Designing a Nanobody Against a Roadblock/LAMTOR2 Domain Protein

The target is a Roadblock/LAMTOR2 domain-containing protein from Roseovarius, and its binding site poses a mixed chemical problem. A greasy helical surface rewards buried hydrophobic side chains. Beside it, a strand offers backbone groups that want hydrogen-bond partners, and scattered acids invite positive charge. The binder, a nanobody, must satisfy all three. Structures and outcomes here are computed, not measured: every change in binding is a prediction.

Target sequence: MNIAEYLDQMRRDIPDCSLVSFGDLRTGLSLRASAADPLRQDQLEEILQHAAFTFSVSDALAATGETETADQQSAIVARPQGVLIFVRSPDEPSDVICCLCRDATAETRVVNGANKLFHGMAGGS
Starting nanobody: EVQLQASGGGFVQPGGSLRLSCAASGSISSLDMVGWFRQAPGKEREFVSAIRVSGKSPSYYADSVKGRFTISRDNSKNTVYLQMNSLRAEDTATYYCAPITIRPNPGVLLYWGQGTQVTVSS

Backbone model:
């Protein structure tokens, strides 16, 4: 199964999810996307930059040593018209799934879908 | 739901001081943490400092500002402050404050609005 078909299936399987994209945090490139309403490449890359920044904050707080470490694989950003949910691969931390959903209740489904993709990629290599 | 607004920026000489304010439109104690972030032209946004605003109030600092910046809160004014001392040209940036929510899983929730400009120039 190719990545494009998987992202389409993932988007359809998650209630009220309008975007599932796969990108590279290191280069800032959005590689594949499934969207209910098409987005320009620069819009997809803006979302990816938001993911990179959000993870950099999460990592900085985990590194302080004065608080309990939170899981840094996923992050959520609230927006006026929904939430962005980001999930990065534990095996290849530059790989990230970015989703735009109605609210944070989608988080578990997004994390599970992203991890299934990441594990399939790692297992296939 | 709670809106945060940064203010107090300005022009200052190297070695000078400035205090930024982050005012909440609702109860700040309904948040977990408030963080300060900055973005210089042509650079990525970076973490500066954070404070837990409920319960015990531990504070966190990026290495580049430790010892020079102090984050604090005033519950009666629903405001978080960033006291910036010994300012350097490298501190020139637009400064933002935003709520931070840390959960066991998945991570940090961030939302921010307009920033306040800090310019350190000789």
């Amino acid at each position: 199964m190719n990545i494009a078909e998987y992202l389409d299936q993932m988007r359809r399987d998650i209630p009220d999810c309008s975007l599932v994209s796969f990108g590279d945090l290191r280069t800032g490139l959005s590689l594949r996307a499934s969207a209910a309403d098409p987005l320009r490449q620069d819009q997809l890359e803006e979302i990816l930059q938001h993911a990179a920044f959000t993870f950099s904050v999460s990592d900085a707080l985990a590194a302080t040593g004065e608080t309990e470490t939170a899981d840094q694989q996923s992050a959520i950003v609230a927006r006026p018209q929904g939430v962005l949910i980001f999930v990065r691969s534990p095996d290849e931390p530059s790989d990230v799934i970015c989703c735009l959903c109605r609210d944070a209740t989608a988080e578990t489904r997004v994390v599970n879908g992203a991890n299934k993709l990441f594990h399939g990629m790692a297992g296939g290599s | 739901e709670v809106q945060l607004q940064a203010s107090g920026g300005g022009f200052v000489q190297p070695g000078g001081s400035l205090r930024l304010s982050c005012a909440a439109s609702g109860s700040i104690s309904s948040l977990d943490m408030v963080g300060w972030f900055r973005q210089a032209p042509g650079k990525e946004r970076e973490f500066v400092s954070a404070i837990r605003v409920s319960g015990k109030s531990p504070s966190y600092y990026a290495d580049s500002v430790k010892g020079r910046f102090t984050i604090s809160r005033d519950n009666s004014k629903n405001t978080v402050y960033l006291q910036m001392n010994s300012l350097r040209a490298e501190d020139t940036a637009t400064y933002y404050c935003a709520p931070i929510t840390i959960r066991p899983n998945p991570g940090v929730l961030l939302y921010w609005g307009q920033g306040t400009q800090v310019t350190v120039s000789s």

Numbering runs sequentially along each chain, not by an antibody scheme. On the target, F53, V57, A60 and L61 form the greasy helical patch, S74 to A78 form the strand, and E66, E68 and E107 supply acids. In the starting design, the binder's M33, F37, F47, Y60 and W112 cover the helices, while its long CDR3 loop reaches the strand. Each mutant below is compared with the running best, which at first is this starting design.

1. The first mutant carries P to R at position 106, in CDR3. The predicted effect is negative, and the starting design remains the running best. P106 packs against the target's I76 and E107, and its backbone hydrogen-bonds to S74. The model gives no reliable placement for R106. A long, charged chain may simply be too big for a spot that holds a compact proline, even with an acid nearby.

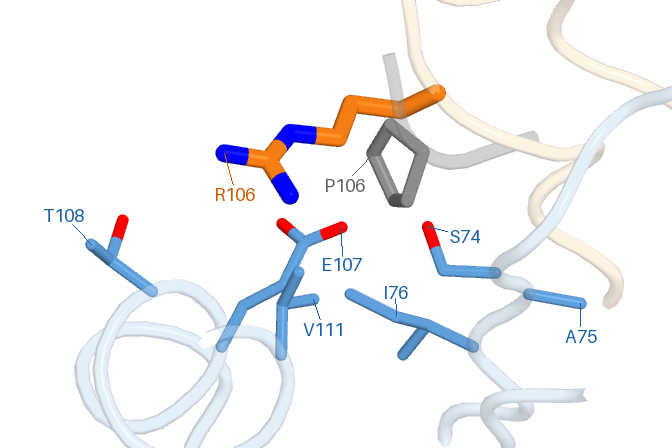
Close-up of P to R at position 106, with the old side chain in gray, the new one in orange and target residues including S74, I76 and E107 in blue. Here and below, any dashes link polar atoms that lie close in one sampled model; the text goes by what most predictions agree on, which may be fewer bonds.

2. Next comes R to I at position 52, in CDR2. This mutant ranks worse in the predictions, so R52 stays. The arginine has no steady target contact in the running best, and the isoleucine cannot be placed with confidence. The contacts therefore do not explain the loss, though giving up a positive charge near the target's E66 and E68 may contribute.

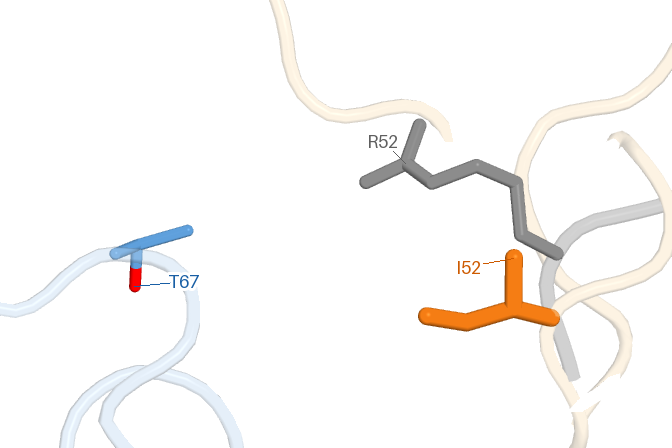
Close-up of R to I at position 52, with the target's T67 drawn.

3. Three CDR3 substitutions come together: P to N at position 106, G to S at 107 and V to N at 108. Together they are predicted to diminish binding, and none is kept. P106 has the contacts described above, G107 only grazes the target's S74, and V108 packs on S58 while pairing backbone to backbone with I76. The mutant's loop is not reliably modelled. Trading greasy surface for polar amides may hurt, but the three effects cannot be separated.

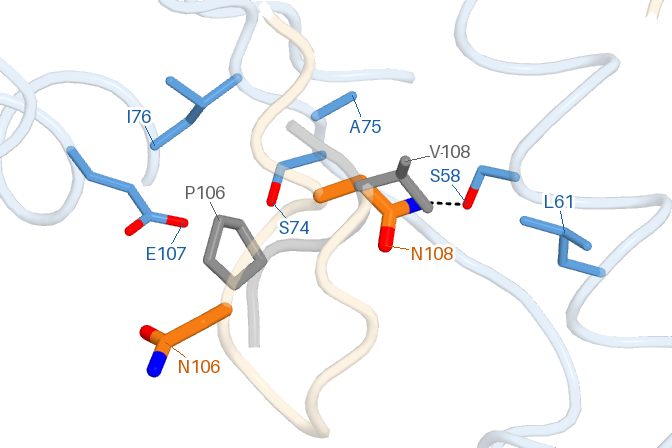
Close-up of P to N at position 106 and V to N at position 108, with target residues including S58, S74, I76 and E107 drawn.

4. The next mutant has P to L at position 104. It ranks worse by prediction, and the proline is retained. P104 makes only slight contact with the target's D71, and where L104 would sit is uncertain. So little contact is at stake that the interface offers no clear reason.

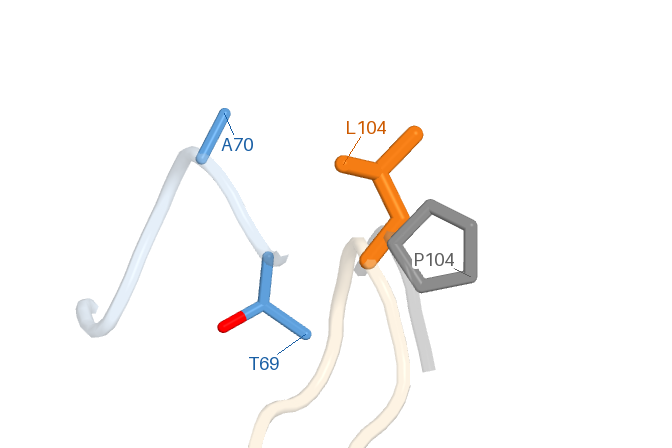
Close-up of P to L at position 104, with the target's T69 and A70 drawn.

5. Here R to H at position 103, G to Y at 107 and V to K at 108 are combined. The predicted effect is negative, and the running best is unchanged. R103 has no steady contact and G107 grazes S74, so V108, against the target's S58 and I76, has the most to lose. A charged lysine is a poor match for valine's greasy role, which may be part of the problem, but the new contacts are unresolved and the blame cannot be assigned.

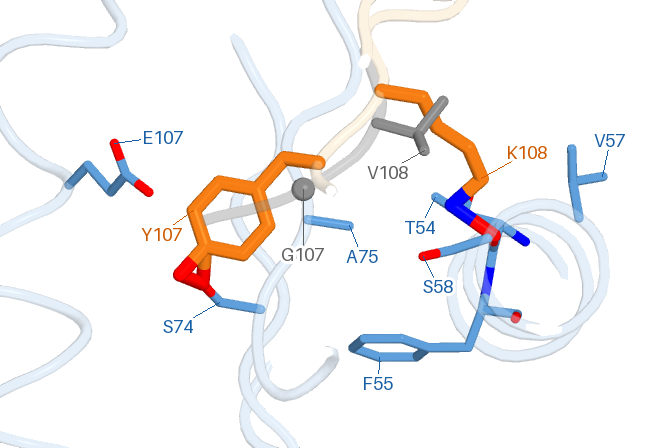
Close-up of G to Y at position 107 and V to K at position 108, with target residues including V57, S58, S74 and E107 drawn.

6. Another triple mutant joins R to Y at position 103, P to R at 104 and V to M at 108. It too is predicted to bind less well, and is set aside. M108 is still hydrophobic, so lost greasiness at that position is not an obvious cause. With no dependable placement for the new side chains, the contacts leave this result unexplained.

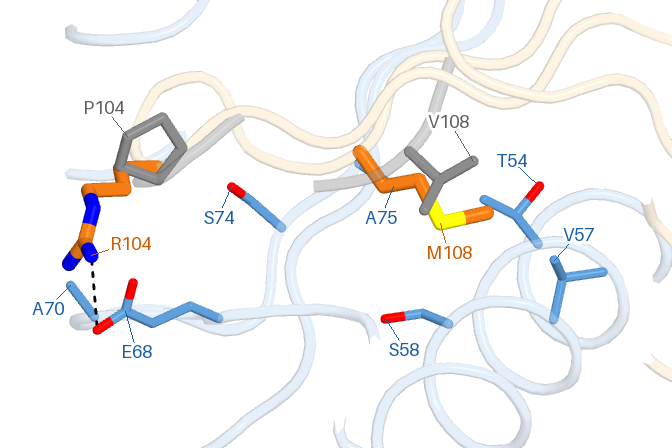
Close-up of P to R at position 104 and V to M at position 108, with target residues including V57, S58, A70 and S74 drawn.

7. This mutant combines I to E at position 100, I to V at 102 and L to N at 110. It ranks far worse in the predictions, and the running best stands. I100 lightly touches the target's L61, I102 packs on that same leucine, and L110 packs on F53 and T54. The replacements have no trustworthy modelled contacts. Putting a charge and a polar amide beside a greasy patch probably costs binding, though the share of each substitution is unknown.

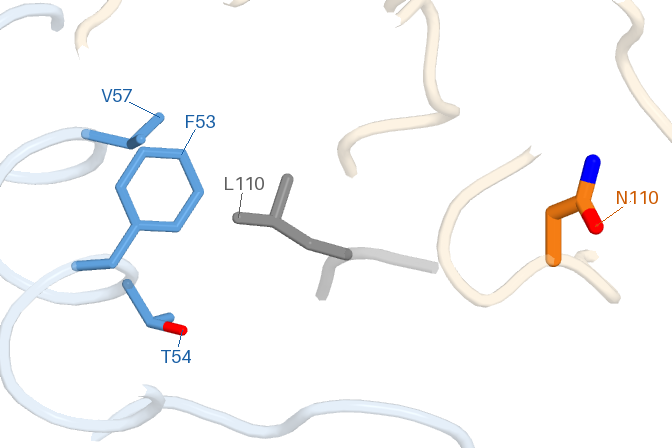
Close-up of L to N at position 110, with the mutant laid onto the earlier design's pose and the target's F53, T54 and V57 drawn.

8. A single substitution follows: G to L at position 107. It is predicted to boost binding and becomes the new running best. Where glycine grazed S74, L107 packs on the target's S58, its backbone bonds to Q72, and it pairs backbone to backbone with I76. The loop shifts: V108 gives up that pairing and S58 but packs on I76, N105 bonds to Q72, and L109 pairs with A78. A greasy side chain at 107 likely helps by filling space that glycine leaves empty.

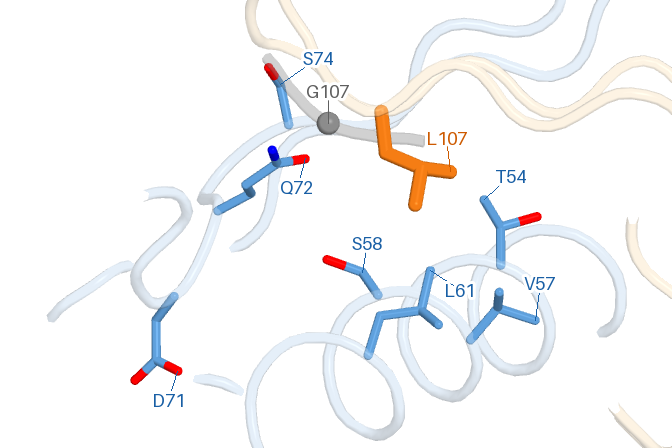
Close-up of G to L at position 107, with target residues including V57, S58, Q72 and S74 drawn.

9. Built on L107, the next mutant has A to L at position 50, R to L at 52 and I to M at 100. The predicted effect is negative, and all three are dropped. L50 does pack on the target's L61, which A50 only grazed. But R52 loses a salt bridge with E66, M100 touches L61 more weakly than I100 did, and Y60 no longer packs there. The added grease may not repay the lost charge pairing, though the substitutions were not tested apart.

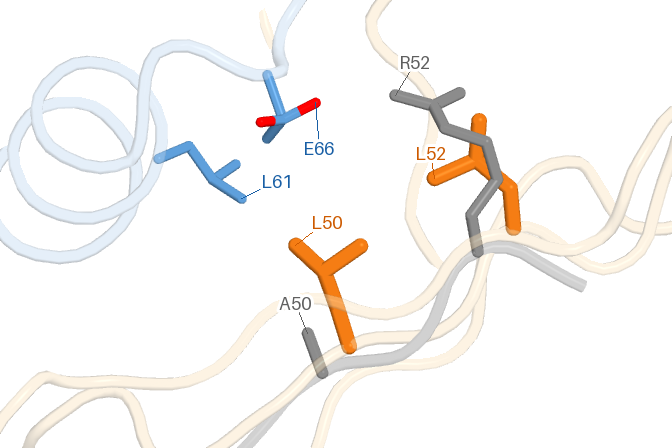
Close-up of A to L at position 50 and R to L at position 52, with the target's L61 and E66 drawn.

10. Y to R at position 111 is tried alone. This mutant ranks worse by prediction, and Y111 stays. The tyrosine only brushes the target's A78, and the arginine has no clear modelled position. Replacing an aromatic ring with a charged chain beside greasy residues may be unfavorable, but the contacts give thin evidence.

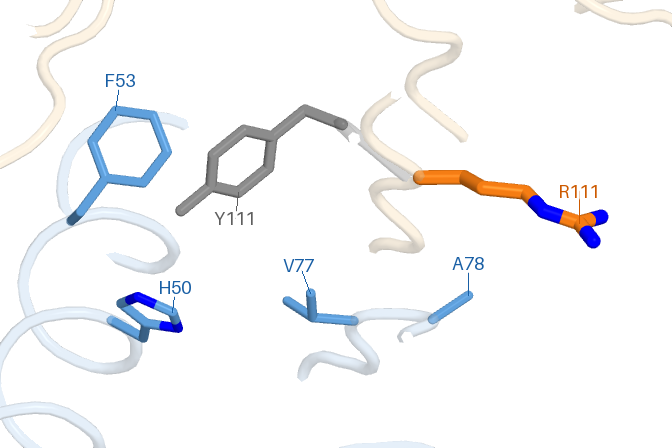
Close-up of Y to R at position 111, with the target's H50, F53, V77 and A78 drawn.

11. Three changes arrive at once: P to L at position 106, L to D at 107 and Y to W at 111. Predicted binding falls sharply, and the running best holds. P106 packs on the target's S74, I76 and E107, while L107 holds S58, Q72 and I76. No replacement is placed reliably. Aspartate brings negative charge where leucine packed, a plausible cost, but the other two changes may matter as well.

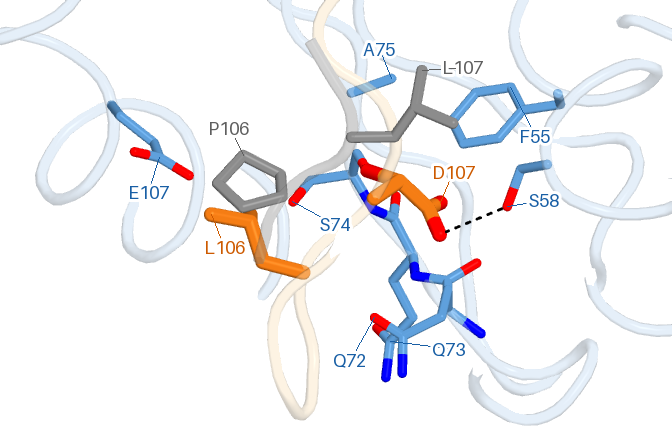
Close-up of P to L at position 106 and L to D at position 107, with target residues including S58, Q72, S74 and E107 drawn.

12. The substitution here is L to V at position 109. It is predicted to diminish binding, so L109 remains. The leucine packs on the target's F53 and V77 and pairs through its backbone with I76 and A78. V109 keeps only the pairing with I76. Valine is greasy too, but its shorter side chain probably reaches less of the surface.

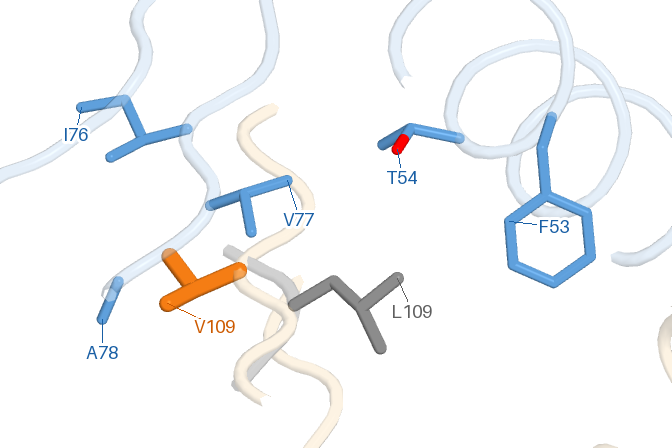
Close-up of L to V at position 109, with target residues including F53, I76, V77 and A78 drawn.

13. Position 106 returns, now with P to T. The mutant ranks far better in the predictions and becomes the running best, carrying T106 alongside L107. T106 still packs on the target's S74 and I76, adds A75, and hydrogen-bonds to S74 and E107, while its backbone bonds to Q72. Nearby, R103 forms a salt bridge with E107, and N105 trades its bond to Q72 for bonds with the backbone of Q73. Threonine likely suits this spot because it is compact yet can hydrogen-bond through its side chain.

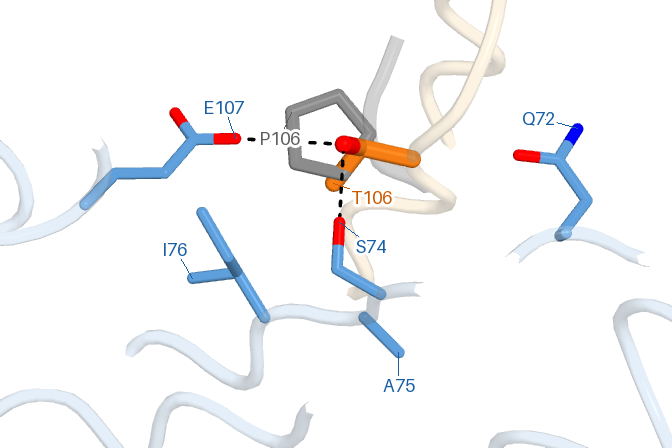
Close-up of P to T at position 106, with the target's Q72, S74, A75, I76 and E107 drawn.

14. The next mutant combines I to Y at position 100, N to L at 105 and V to E at 108. It ranks far worse by prediction, and none is carried forward. Y100 packs on the target's V57 and L61, and L105 on T54, V57 and S58. In exchange, N105's hydrogen bonds to Q73 and S74 vanish, R103 loses E107, T106 loses its bonds to Q72 and S74, and residue 108 moves from I76 to A78. The extra greasy contact seems not to pay for the lost polar network, though the culprit is not isolated.

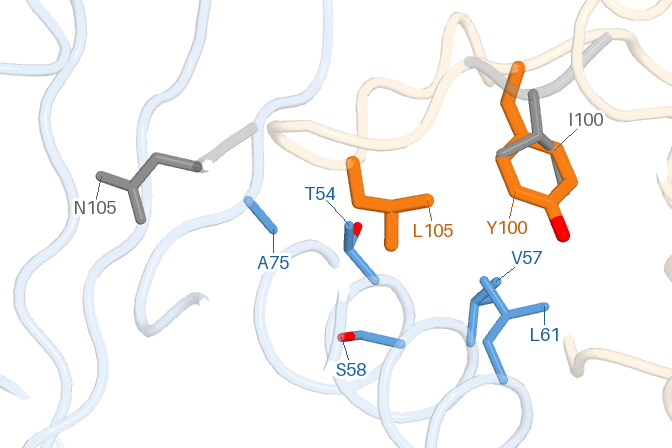
Close-up of I to Y at position 100 and N to L at position 105, with the old binder laid onto the new pose and target residues including V57, S58 and L61 drawn.

15. L to W at position 107, L to Q at 109 and Y to Q at 111 make up this mutant. The predicted effect is strongly negative, and the running best is unchanged. L107 packs on the target's V57 and S58, L109 pairs with the backbones of I76 and A78, and Y111 pairs with A78 and packs on R79 and P80. The new side chains lack a dependable placement. Two polar glutamines for two greasier residues may weaken the packing, while tryptophan's separate effect is unknown.

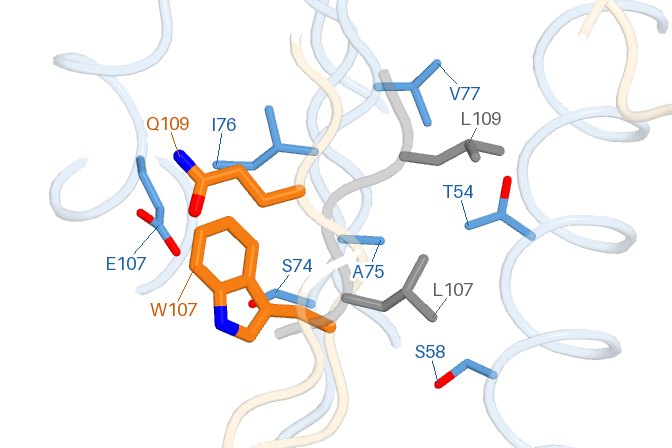
Close-up of L to W at position 107 and L to Q at position 109, with target residues including S58, S74, I76 and V77 drawn.

16. This mutant brings K to S at position 56, N to G at 105 and L to Y at 110. It is predicted to improve binding and becomes the running best, with all three kept. Residue 56 has no steady contact before or after. G105 gives up the asparagine's side-chain bond but keeps backbone bonds to the target's Q73 and S74 and adds one to Q72. Y110 packs on A78, which L110 barely met; R52 reaches E68 and L109 packs on F53, while T106 loses A75. The larger aromatic surface at 110 may help, but the credit cannot be divided.

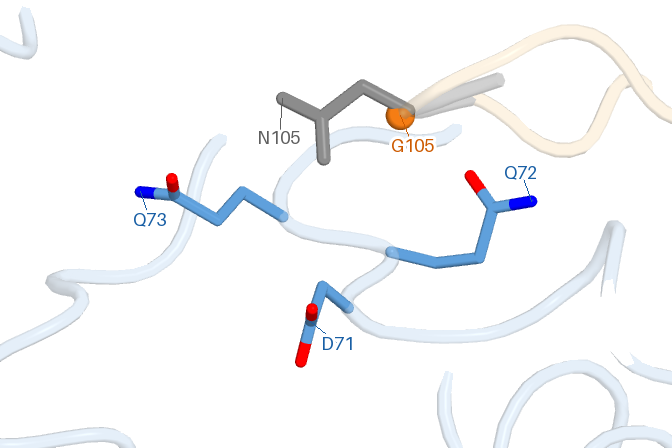
Close-up of N to G at position 105, with the target's D71, Q72 and Q73 drawn.

That last mutant is the overall best, predicted to bind far better than the starting design. It carries S56, G105, T106, L107 and Y110.

Final design: EVQLQASGGGFVQPGGSLRLSCAASGSISSLDMVGWFRQAPGKEREFVSAIRVSGSSPSYYADSVKGRFTISRDNSKNTVYLQMNSLRAEDTATYYCAPITIRPGTLVLYYWGQGTQVTVSS

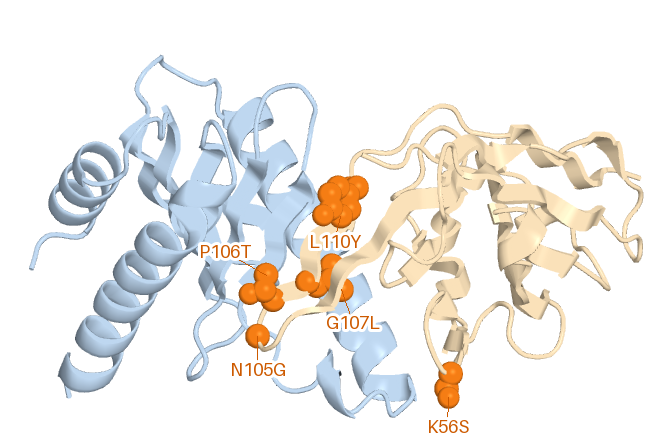
The whole final complex, with the target in pale blue, the binder in pale orange and the side chains that differ from the start as orange spheres.

What does this target want from a binder? On its helices, the predictions favor a broad greasy cover: the binder's M33, F37, F47, Y60 and W112 rest on F53, V57, A60, L61 and their neighbors, though none of these five was varied. Along the strand, they favor a CDR3 that pairs backbone to backbone from S74 to A78. Within that loop, position 106 wants a small side chain that can hydrogen-bond, as threonine does; arginine fares worse there. Position 107 wants leucine rather than glycine, and 109 wants leucine rather than the shorter valine. Position 111 favors tyrosine over arginine. Position 108 has kept its valine, but its replacements were tested only in combinations. Glycine at 105 and tyrosine at 110 come recommended only as part of a set.

Positive charge also has a place: in the final model, R52 meets E66 and E68, and R103 meets E107. Replacing R52 with isoleucine alone lowers the predicted ranking. The predictions advise against bulk or charge at 106, and they give reason for caution about polar or acidic groups against the greasy patch and about extra grease that costs the loop its hydrogen bonds. Those last two cautions rest on combined substitutions, so they are leads to test one at a time.